# Substitutions in a minibinder against a SiaC family protein

## The starting design

The starting design was a 92-residue minibinder modelled against a largely helical surface of a SiaC family regulatory phosphoprotein domain-containing protein from Bacteroidota. All structures and binding outcomes described here were computed, not measured.

Target sequence: MDNLLIEGTINTPKIDFNATTNLLKIWGRSIPEHPINFYKPIENWLDTYITTSPEEITLEIYLDYLNTHSTECMYILLKKLANYQSTLSKNVKVVWLYDEDDEDMESMGEDISDIVKLPIELKTL

Starting design: NPEEPLEGEEEQQTAYRIIREAEPAPEEDVEEAVGSVDRSKMDSAIGYQLAVAQKLRKLGYSIGQTGLAIKRRFGTFPLLAYLELRYEAENQ

The predicted pose of the binder on its target:
Amino acid sequence: MDNLLIEGTINTPKIDFNATTNLLKIWGRSIPEHPINFYKPIENWLDTYITTSPEEITLEIYLDYLNTHSTECMYILLKKLANYQSTLSKNVKVVWLYDEDDEDMESMGEDISDIVKLPIELKTL
Amino acid sequence: NPEEPLEGEEEQQTAYRIIREAEPAPEEDVEEAVGSVDRSKMDSAIGYQLAVAQKLRKLGYSIGQTGLAIKRRFGTFPLLAYLELRYEAENQ
């Protein structure tokens, strides 16, 4: 299947999902004007990718800001991966990256880690 | 179903509305749920509040009743907790 590459903008993160290496990257800032439209192709790609049954997936997330709509969309993506891991016993890792002094994004990562049943590594840049 | 999102309603708005319109769960059930969850197993307040909420859901209280109870007991009902309860309700 093809890789997914969406260039970042001032309001939307770069998406670099590589189906060959199984390394998925979300990097930037997420305040899209139309969050459903922005995230829908990402959700669709992930649904197709899961059907290829990758043995290992690494999702790396760095966001310097995440609005409420984007939090909901991020939850949906992470929940899809959690279900994939639990149902098929696959190795899924999430790395939540945040700036050293960004207490808000550190707290968001901690909250997500407690809610979503995935191994989530919280890591400073 | 009054807990379904209205057209154009964001998830946080739905959570706020269903809580505002809910009848409260009895305080004795809320305190029993609070006492039944081992706080020391949780890294965050949100994880603990979700665990308490899940106990109330198993007693048969709606998401709105549960959210109101959590908001009254802990001061807030977090969006991530609401999303997880909605996910569980949709997937049994």

Binder helix 5 laid L80, L83, E84 and Y87 across the surface around target Y75. From binder helix 3, I46 and L50 met target I115, while the nearby loop placed D43 and S44 beside target D114. Near the binder's N-terminus, E10, E11 and Q12 faced target H69, E72 and T68, respectively.

Each trial altered the working design, meaning the best variant so far, initially the starting design.

## Trial 1: L to M at position 80

Predicted binding was far weaker with L to M at position 80. The leucine, on helix 5, had nestled among target T71, Y75, D111 and I112, whereas the methionine variant could not be placed reliably. This partly hydrophobic patch may prefer a compact, branched side chain to a flexible one. Leucine stayed.

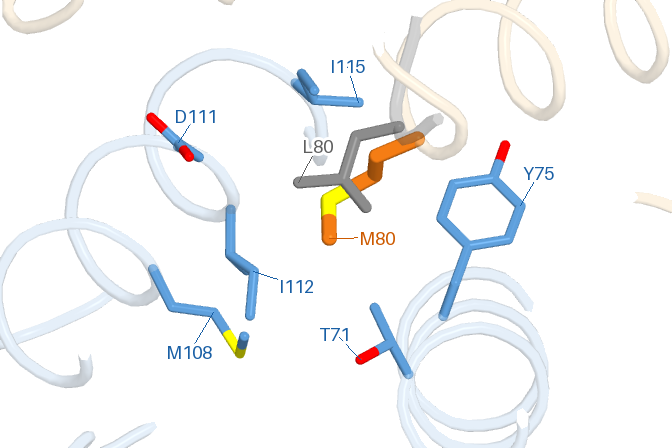
L to M at position 80, with the old side chain gray, the new one orange, and target residues including T71, Y75, D111 and I112 blue. The close-ups each come from a single predicted structure, whose polar contacts are dashed; the text counts only contacts that most of the models share.

## Trial 2: A to G at position 81

A to G at position 81 made the design less likely to bind, by the model, and was dropped. The alanine had only grazed target I115, yet with glycine no dependable binding arrangement emerged. Glycine's flexibility may have destabilized helix 5.

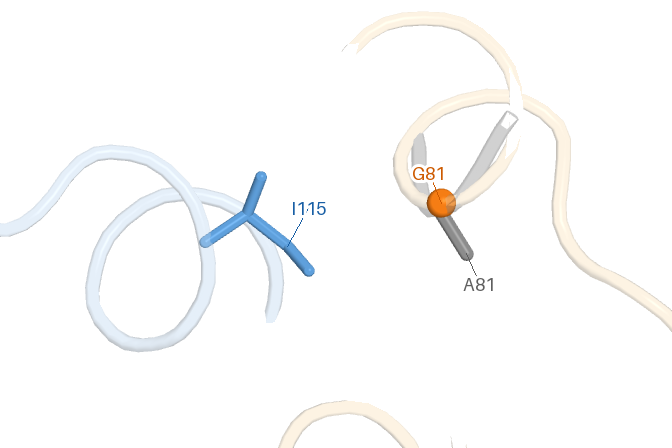
A to G at position 81, beside target I115.

## Trial 3: L to V at position 79

With L to V at position 79, the modelled interface deteriorated. Leucine's marginal contact with target T68 hardly explains why the variant's placement became uncertain. Valine branches close to the backbone and may have suited helix 5 less well. Leucine was retained.

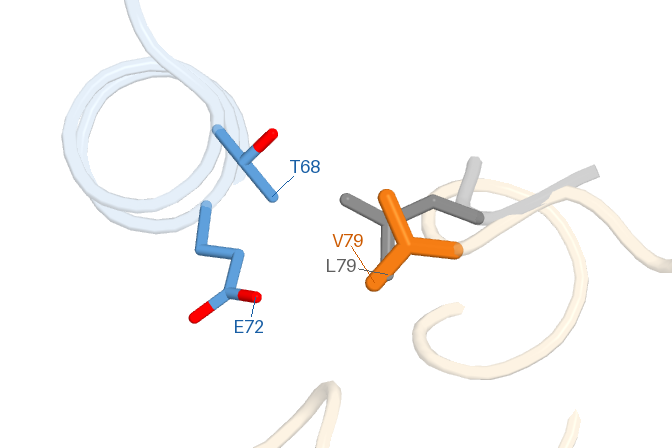
L to V at position 79, with target T68 and E72.

## Trial 4: L to I at position 83

L to I at position 83 weakened predicted binding and was set aside. This helix 5 leucine had rested against target E72 and Y75, with a backbone hydrogen bond to Y75. Isoleucine gave no convincing complex despite its equal size, suggesting that shape mattered.

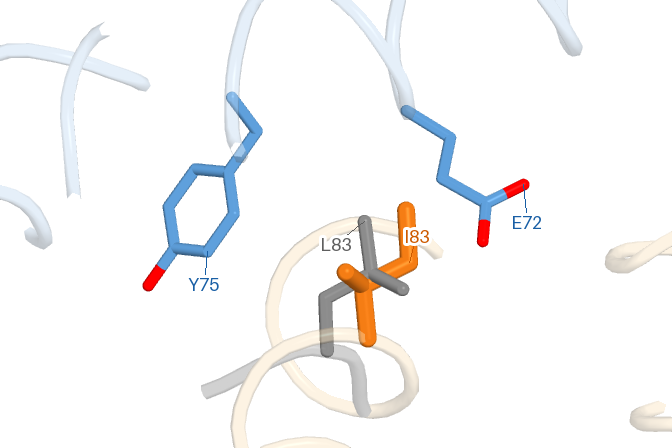
L to I at position 83, with target E72 and Y75.

## Trial 5: L to W at position 50

The model rated the design less likely to bind after L to W at position 50. Leucine had joined helix 3 to target I115, and the tryptophan variant had no well-defined position on the target. Its large ring may have crowded this hydrophobic contact. The working design was unchanged.

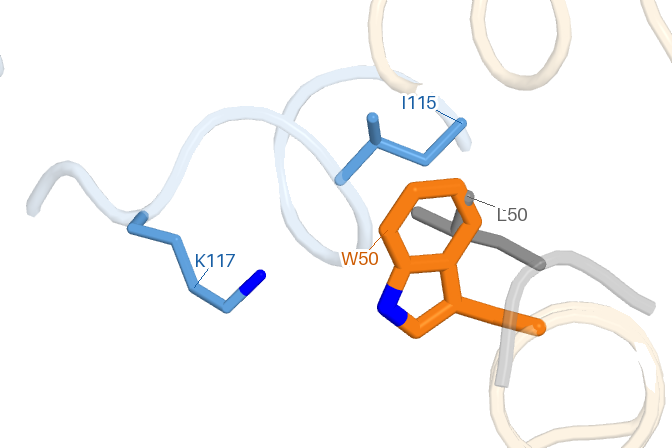
L to W at position 50, with target I115 and K117.

## Trial 6: D to P at position 43

D to P at position 43 strengthened predicted binding and entered the working design. The loop aspartate had held a negative charge near target D114. Proline lay against that residue instead, and binder L80 gained contact with target I115. Relief of charge repulsion probably helped, perhaps along with a stiffer loop.

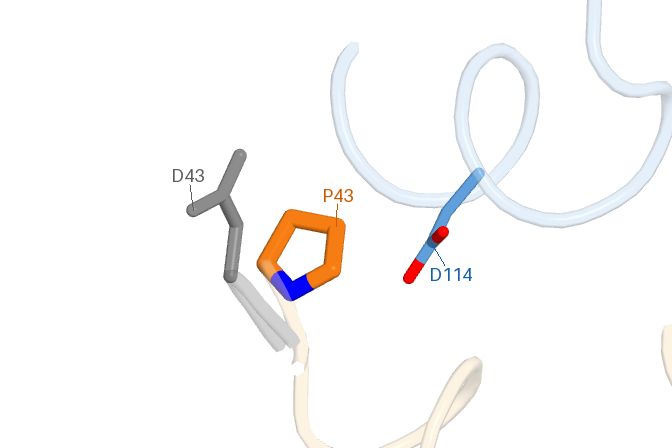
D to P at position 43, beside target D114.

## Trial 7: L to K at position 80

The modelled interface deteriorated sharply with L to K at position 80, so leucine remained. It had contacted target Y75, D111, I112 and I115, while lysine left the binding arrangement unresolved. Burying a charge among mostly hydrophobic neighbours was probably costly, even with acidic D111 nearby.

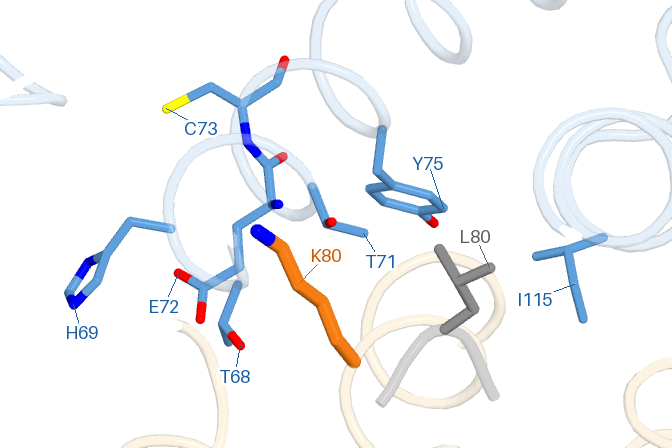
L to K at position 80, with the variant laid onto the earlier design's pose near target residues including T71, E72, Y75 and I115.

## Trial 8: E to D at position 10

E to D at position 10 left predicted binding about the same and was not adopted. The shorter loop side chain still touched target H69 but lost glutamate's hydrogen bond to it, suggesting that the bond contributed little here.

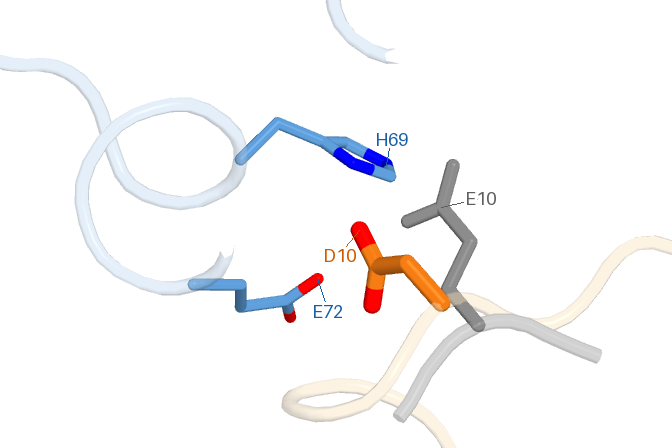
E to D at position 10, with target H69 and E72.

## Trial 9: E to R at position 10

With E to R at position 10, the design was about as likely to bind, by the model. Arginine kept the contact with target H69 without the hydrogen bond, while binder Q12 gained contact with target T68 and a backbone hydrogen bond to target E72. The sign of the charge seemed unimportant in this setting, and glutamate stayed.

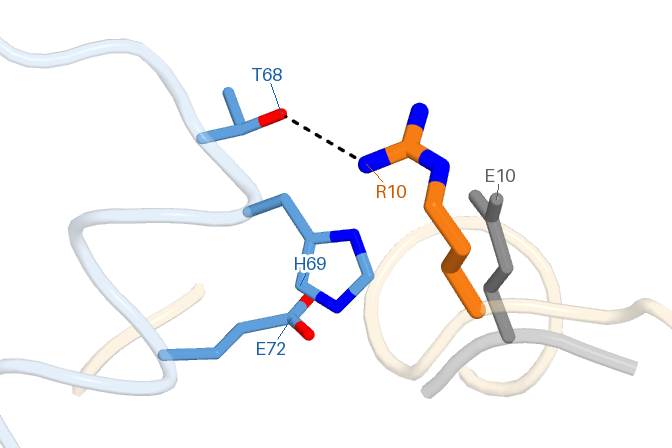
E to R at position 10, with target T68, H69 and E72.

## Trial 10: L to W at position 80

L to W at position 80 gave weaker predicted binding and was discarded. Tryptophan kept leucine's contacts with target Y75, I112 and I115, lost D111, and reached T71, L78 and M108. Elsewhere, binder E11 lost contact with target E72. Accommodating the ring may have shifted the binder, offsetting the wider reach.

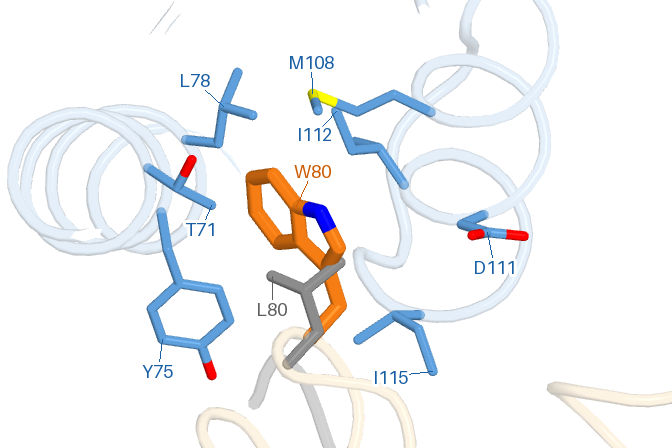
L to W at position 80, among target T71, Y75, L78, M108, D111, I112 and I115.

## Trial 11: E to P at position 11

The modelled interface improved with E to P at position 11, which was carried forward. This helix 1 glutamate had lain against target E72, another acid, whereas proline contacted T68 and H69 as well as E72. Binder E10 gained a hydrogen bond to target T68, binder L79 met the same threonine, and binder R86 formed a salt bridge with target E72. Removing a like charge plausibly let this region settle closer.

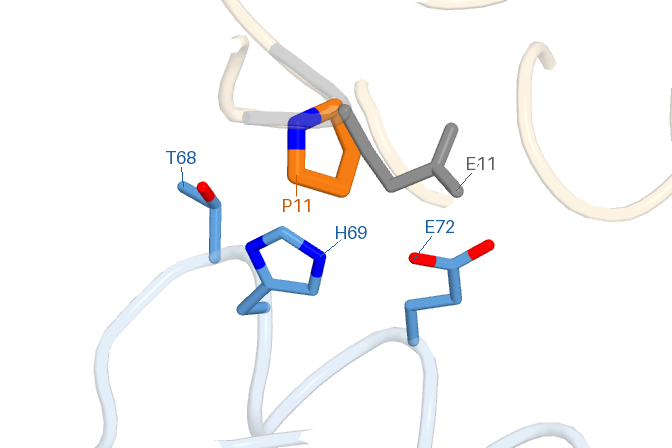
E to P at position 11, with the old binder laid onto the new pose beside target T68, H69 and E72.

## Trial 12: E to F at position 84

E to F at position 84 made the design much less likely to bind, by the model. From helix 5, glutamate had hydrogen-bonded to target Y75, formed a salt bridge with K79 and touched I115. Phenylalanine merely leaned on Y75, which probably could not replace those polar interactions. Glutamate was kept.

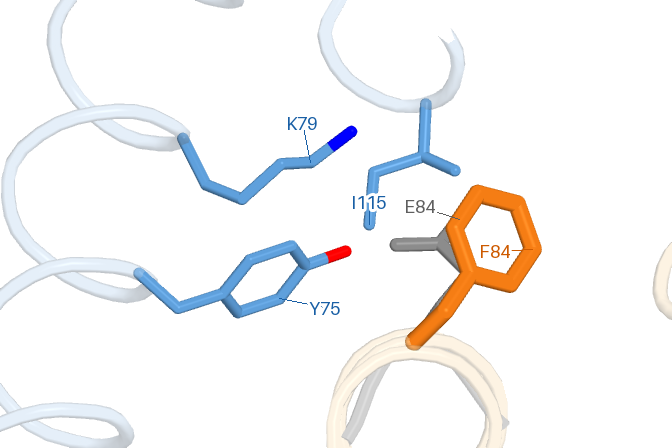
E to F at position 84, with target Y75, K79 and I115.

## Trial 13: E to D at position 10

E to D at position 10, now next to binder P11, gave stronger predicted binding and joined the working design. Aspartate rested against target T68 and H69, giving up glutamate's hydrogen bonds to both. Binder L83 gained a backbone hydrogen bond to target Y75, while binder L79 lost contact with target T68. These contacts do not readily explain the gain. As the same substitution was neutral in trial 8, the neighbouring proline may have changed which length fitted best.

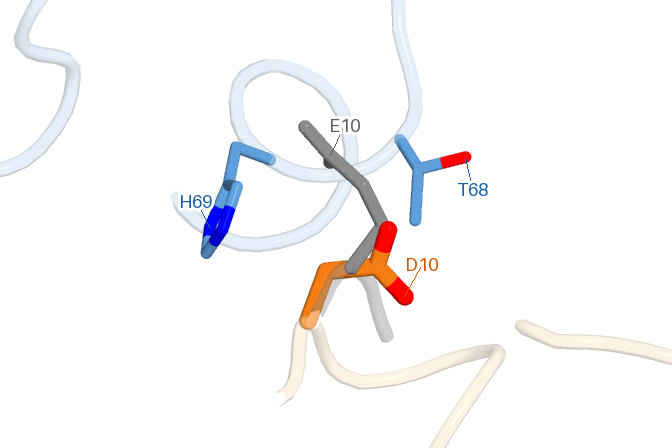
E to D at position 10, with target T68 and H69.

## Trial 14: D to F at position 10

Predicted binding became far weaker with D to F at position 10, and aspartate remained. Phenylalanine still touched target H69, but both it and binder P11 lost contact with target T68. The rigid ring may have pushed the loop out of position.

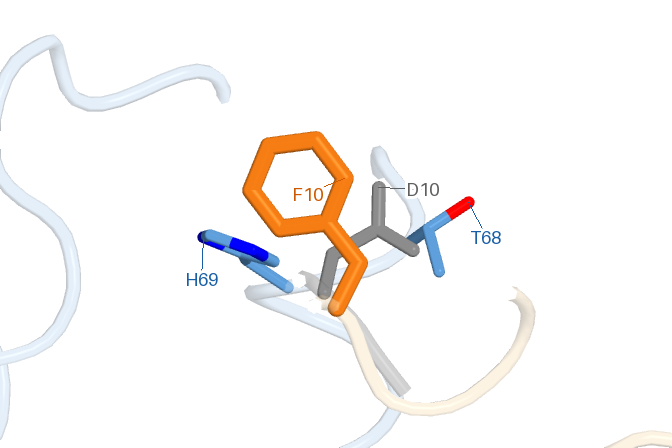
D to F at position 10, with target T68 and H69.

## Trial 15: A to F at position 81

After A to F at position 81, the modelled interface deteriorated. Phenylalanine pressed against target I115, which alanine had only brushed, and binder I46 gained contact with target D114. Added contacts do not explain the decline, although crowding is possible. Alanine was retained.

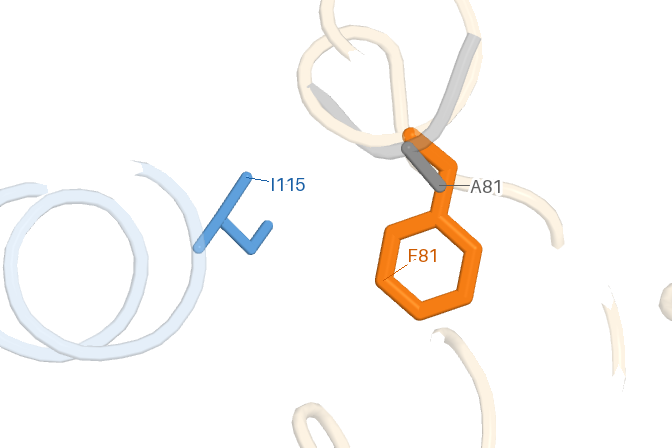
A to F at position 81, beside target I115.

## Trial 16: L to V at position 83

L to V at position 83 made little difference to predicted binding and was not kept. Valine still contacted target E72 and Y75 but lacked the backbone hydrogen bond. The binder also lost R86's salt bridge to target E72, E84's contact with target I115 and Y87's with target Y75. Gains may have compensated: binder D10 and the E9 backbone hydrogen-bonded to target T68 and H69, respectively, and binder S44 settled against target D114.

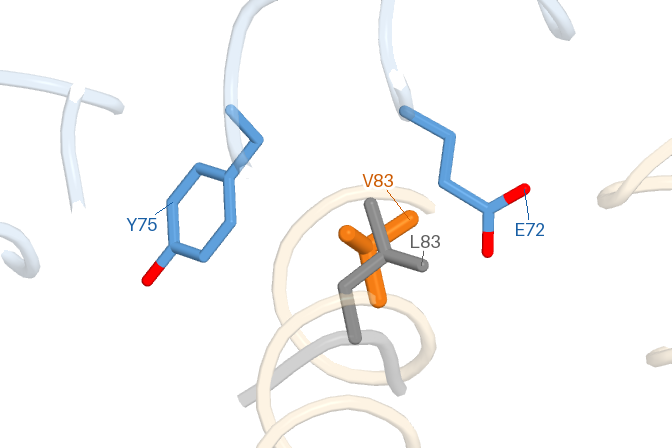
L to V at position 83, with target E72 and Y75.

## Trial 17: L to M at position 83

By the model, L to M at position 83 left the design less likely to bind, so leucine stayed. Methionine reached target T71 as well as E72 and Y75, but the backbone hydrogen bond disappeared and binder L79 lost its contact with T71. The longer side chain may have displaced its neighbour.

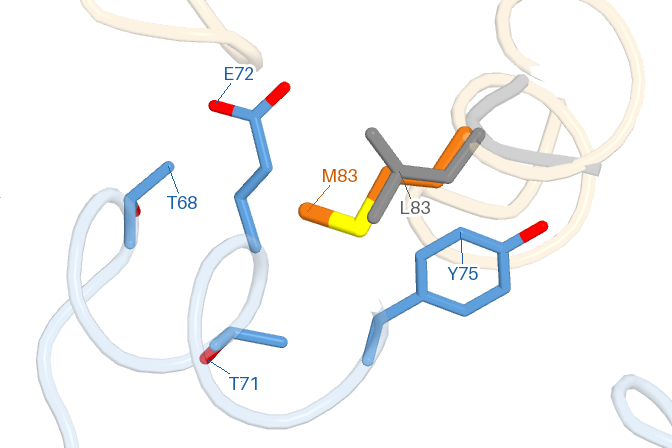
L to M at position 83, with target T68, T71, E72 and Y75.

## Trial 18: G to A at position 47

G to A at position 47 improved the modelled interface and was adopted. Glycine had made no consistent target contact, and alanine only skimmed target D114. Binder S44, L79 and L80 gained contacts with target D114, T68 and Y75, respectively. Binder L83 lost its backbone hydrogen bond to target Y75, and binder E84 and Y87 lost contacts with target I115 and Y75, respectively. Alanine may have acted indirectly, by steadying helix 3.

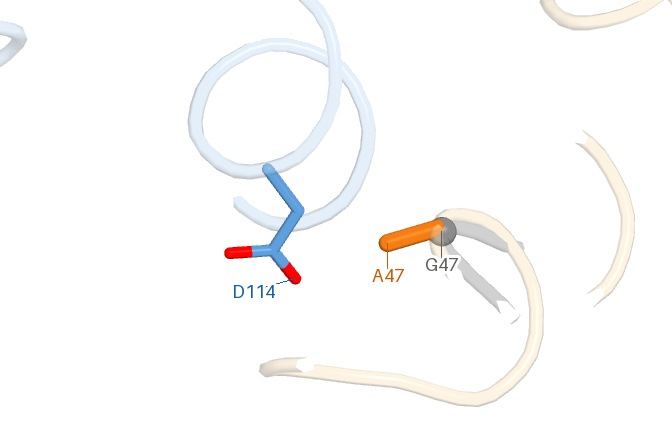
G to A at position 47, beside target D114.

## The final design

The best design combined E to D at position 10, E to P at position 11, D to P at position 43 and G to A at position 47. Its predicted binding was far stronger than the starting design's, and its interface was modelled with confidence.

Final design: NPEEPLEGEDPQQTAYRIIREAEPAPEEDVEEAVGSVDRSKMPSAIAYQLAVAQKLRKLGYSIGQTGLAIKRRFGTFPLLAYLELRYEAENQ

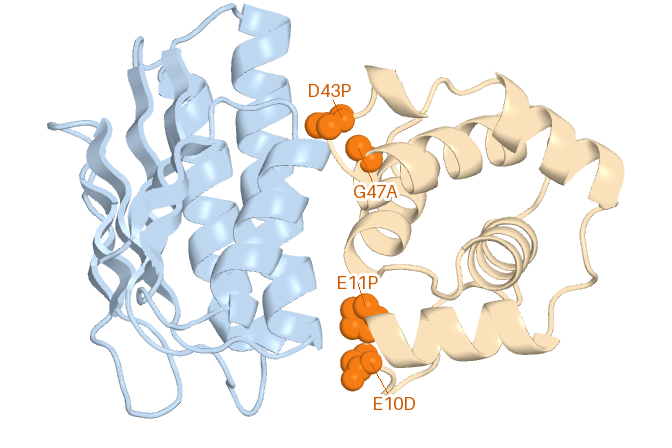
The whole final complex, with the target pale blue, the binder pale orange and side chains that differ from the start as orange spheres.

## What this target wants from a binder

The predictions favored an interface built around binder helix 5. Position 80 did best with leucine against target Y75, D111 and I112, ahead of methionine, lysine and tryptophan. Position 84 favored glutamate, paired with target Y75 and K79. At position 83, valine roughly matched leucine, but isoleucine and methionine fell short. Binder L79 and Y87 extended this face toward target T68 and N83, while binder I46 and L50 covered target I115.

Near the acidic target residues E72 and D114, the predictions favored proline over acids at binder positions 11 and 43. They preferred aspartate at position 10 once P11 was present, and alanine over glycine at helical positions 47 and 81. They disfavored valine at position 79 and the aromatic substitutions tried at positions 10, 50, 80, 81 and 84, even where a ring touched more of the target.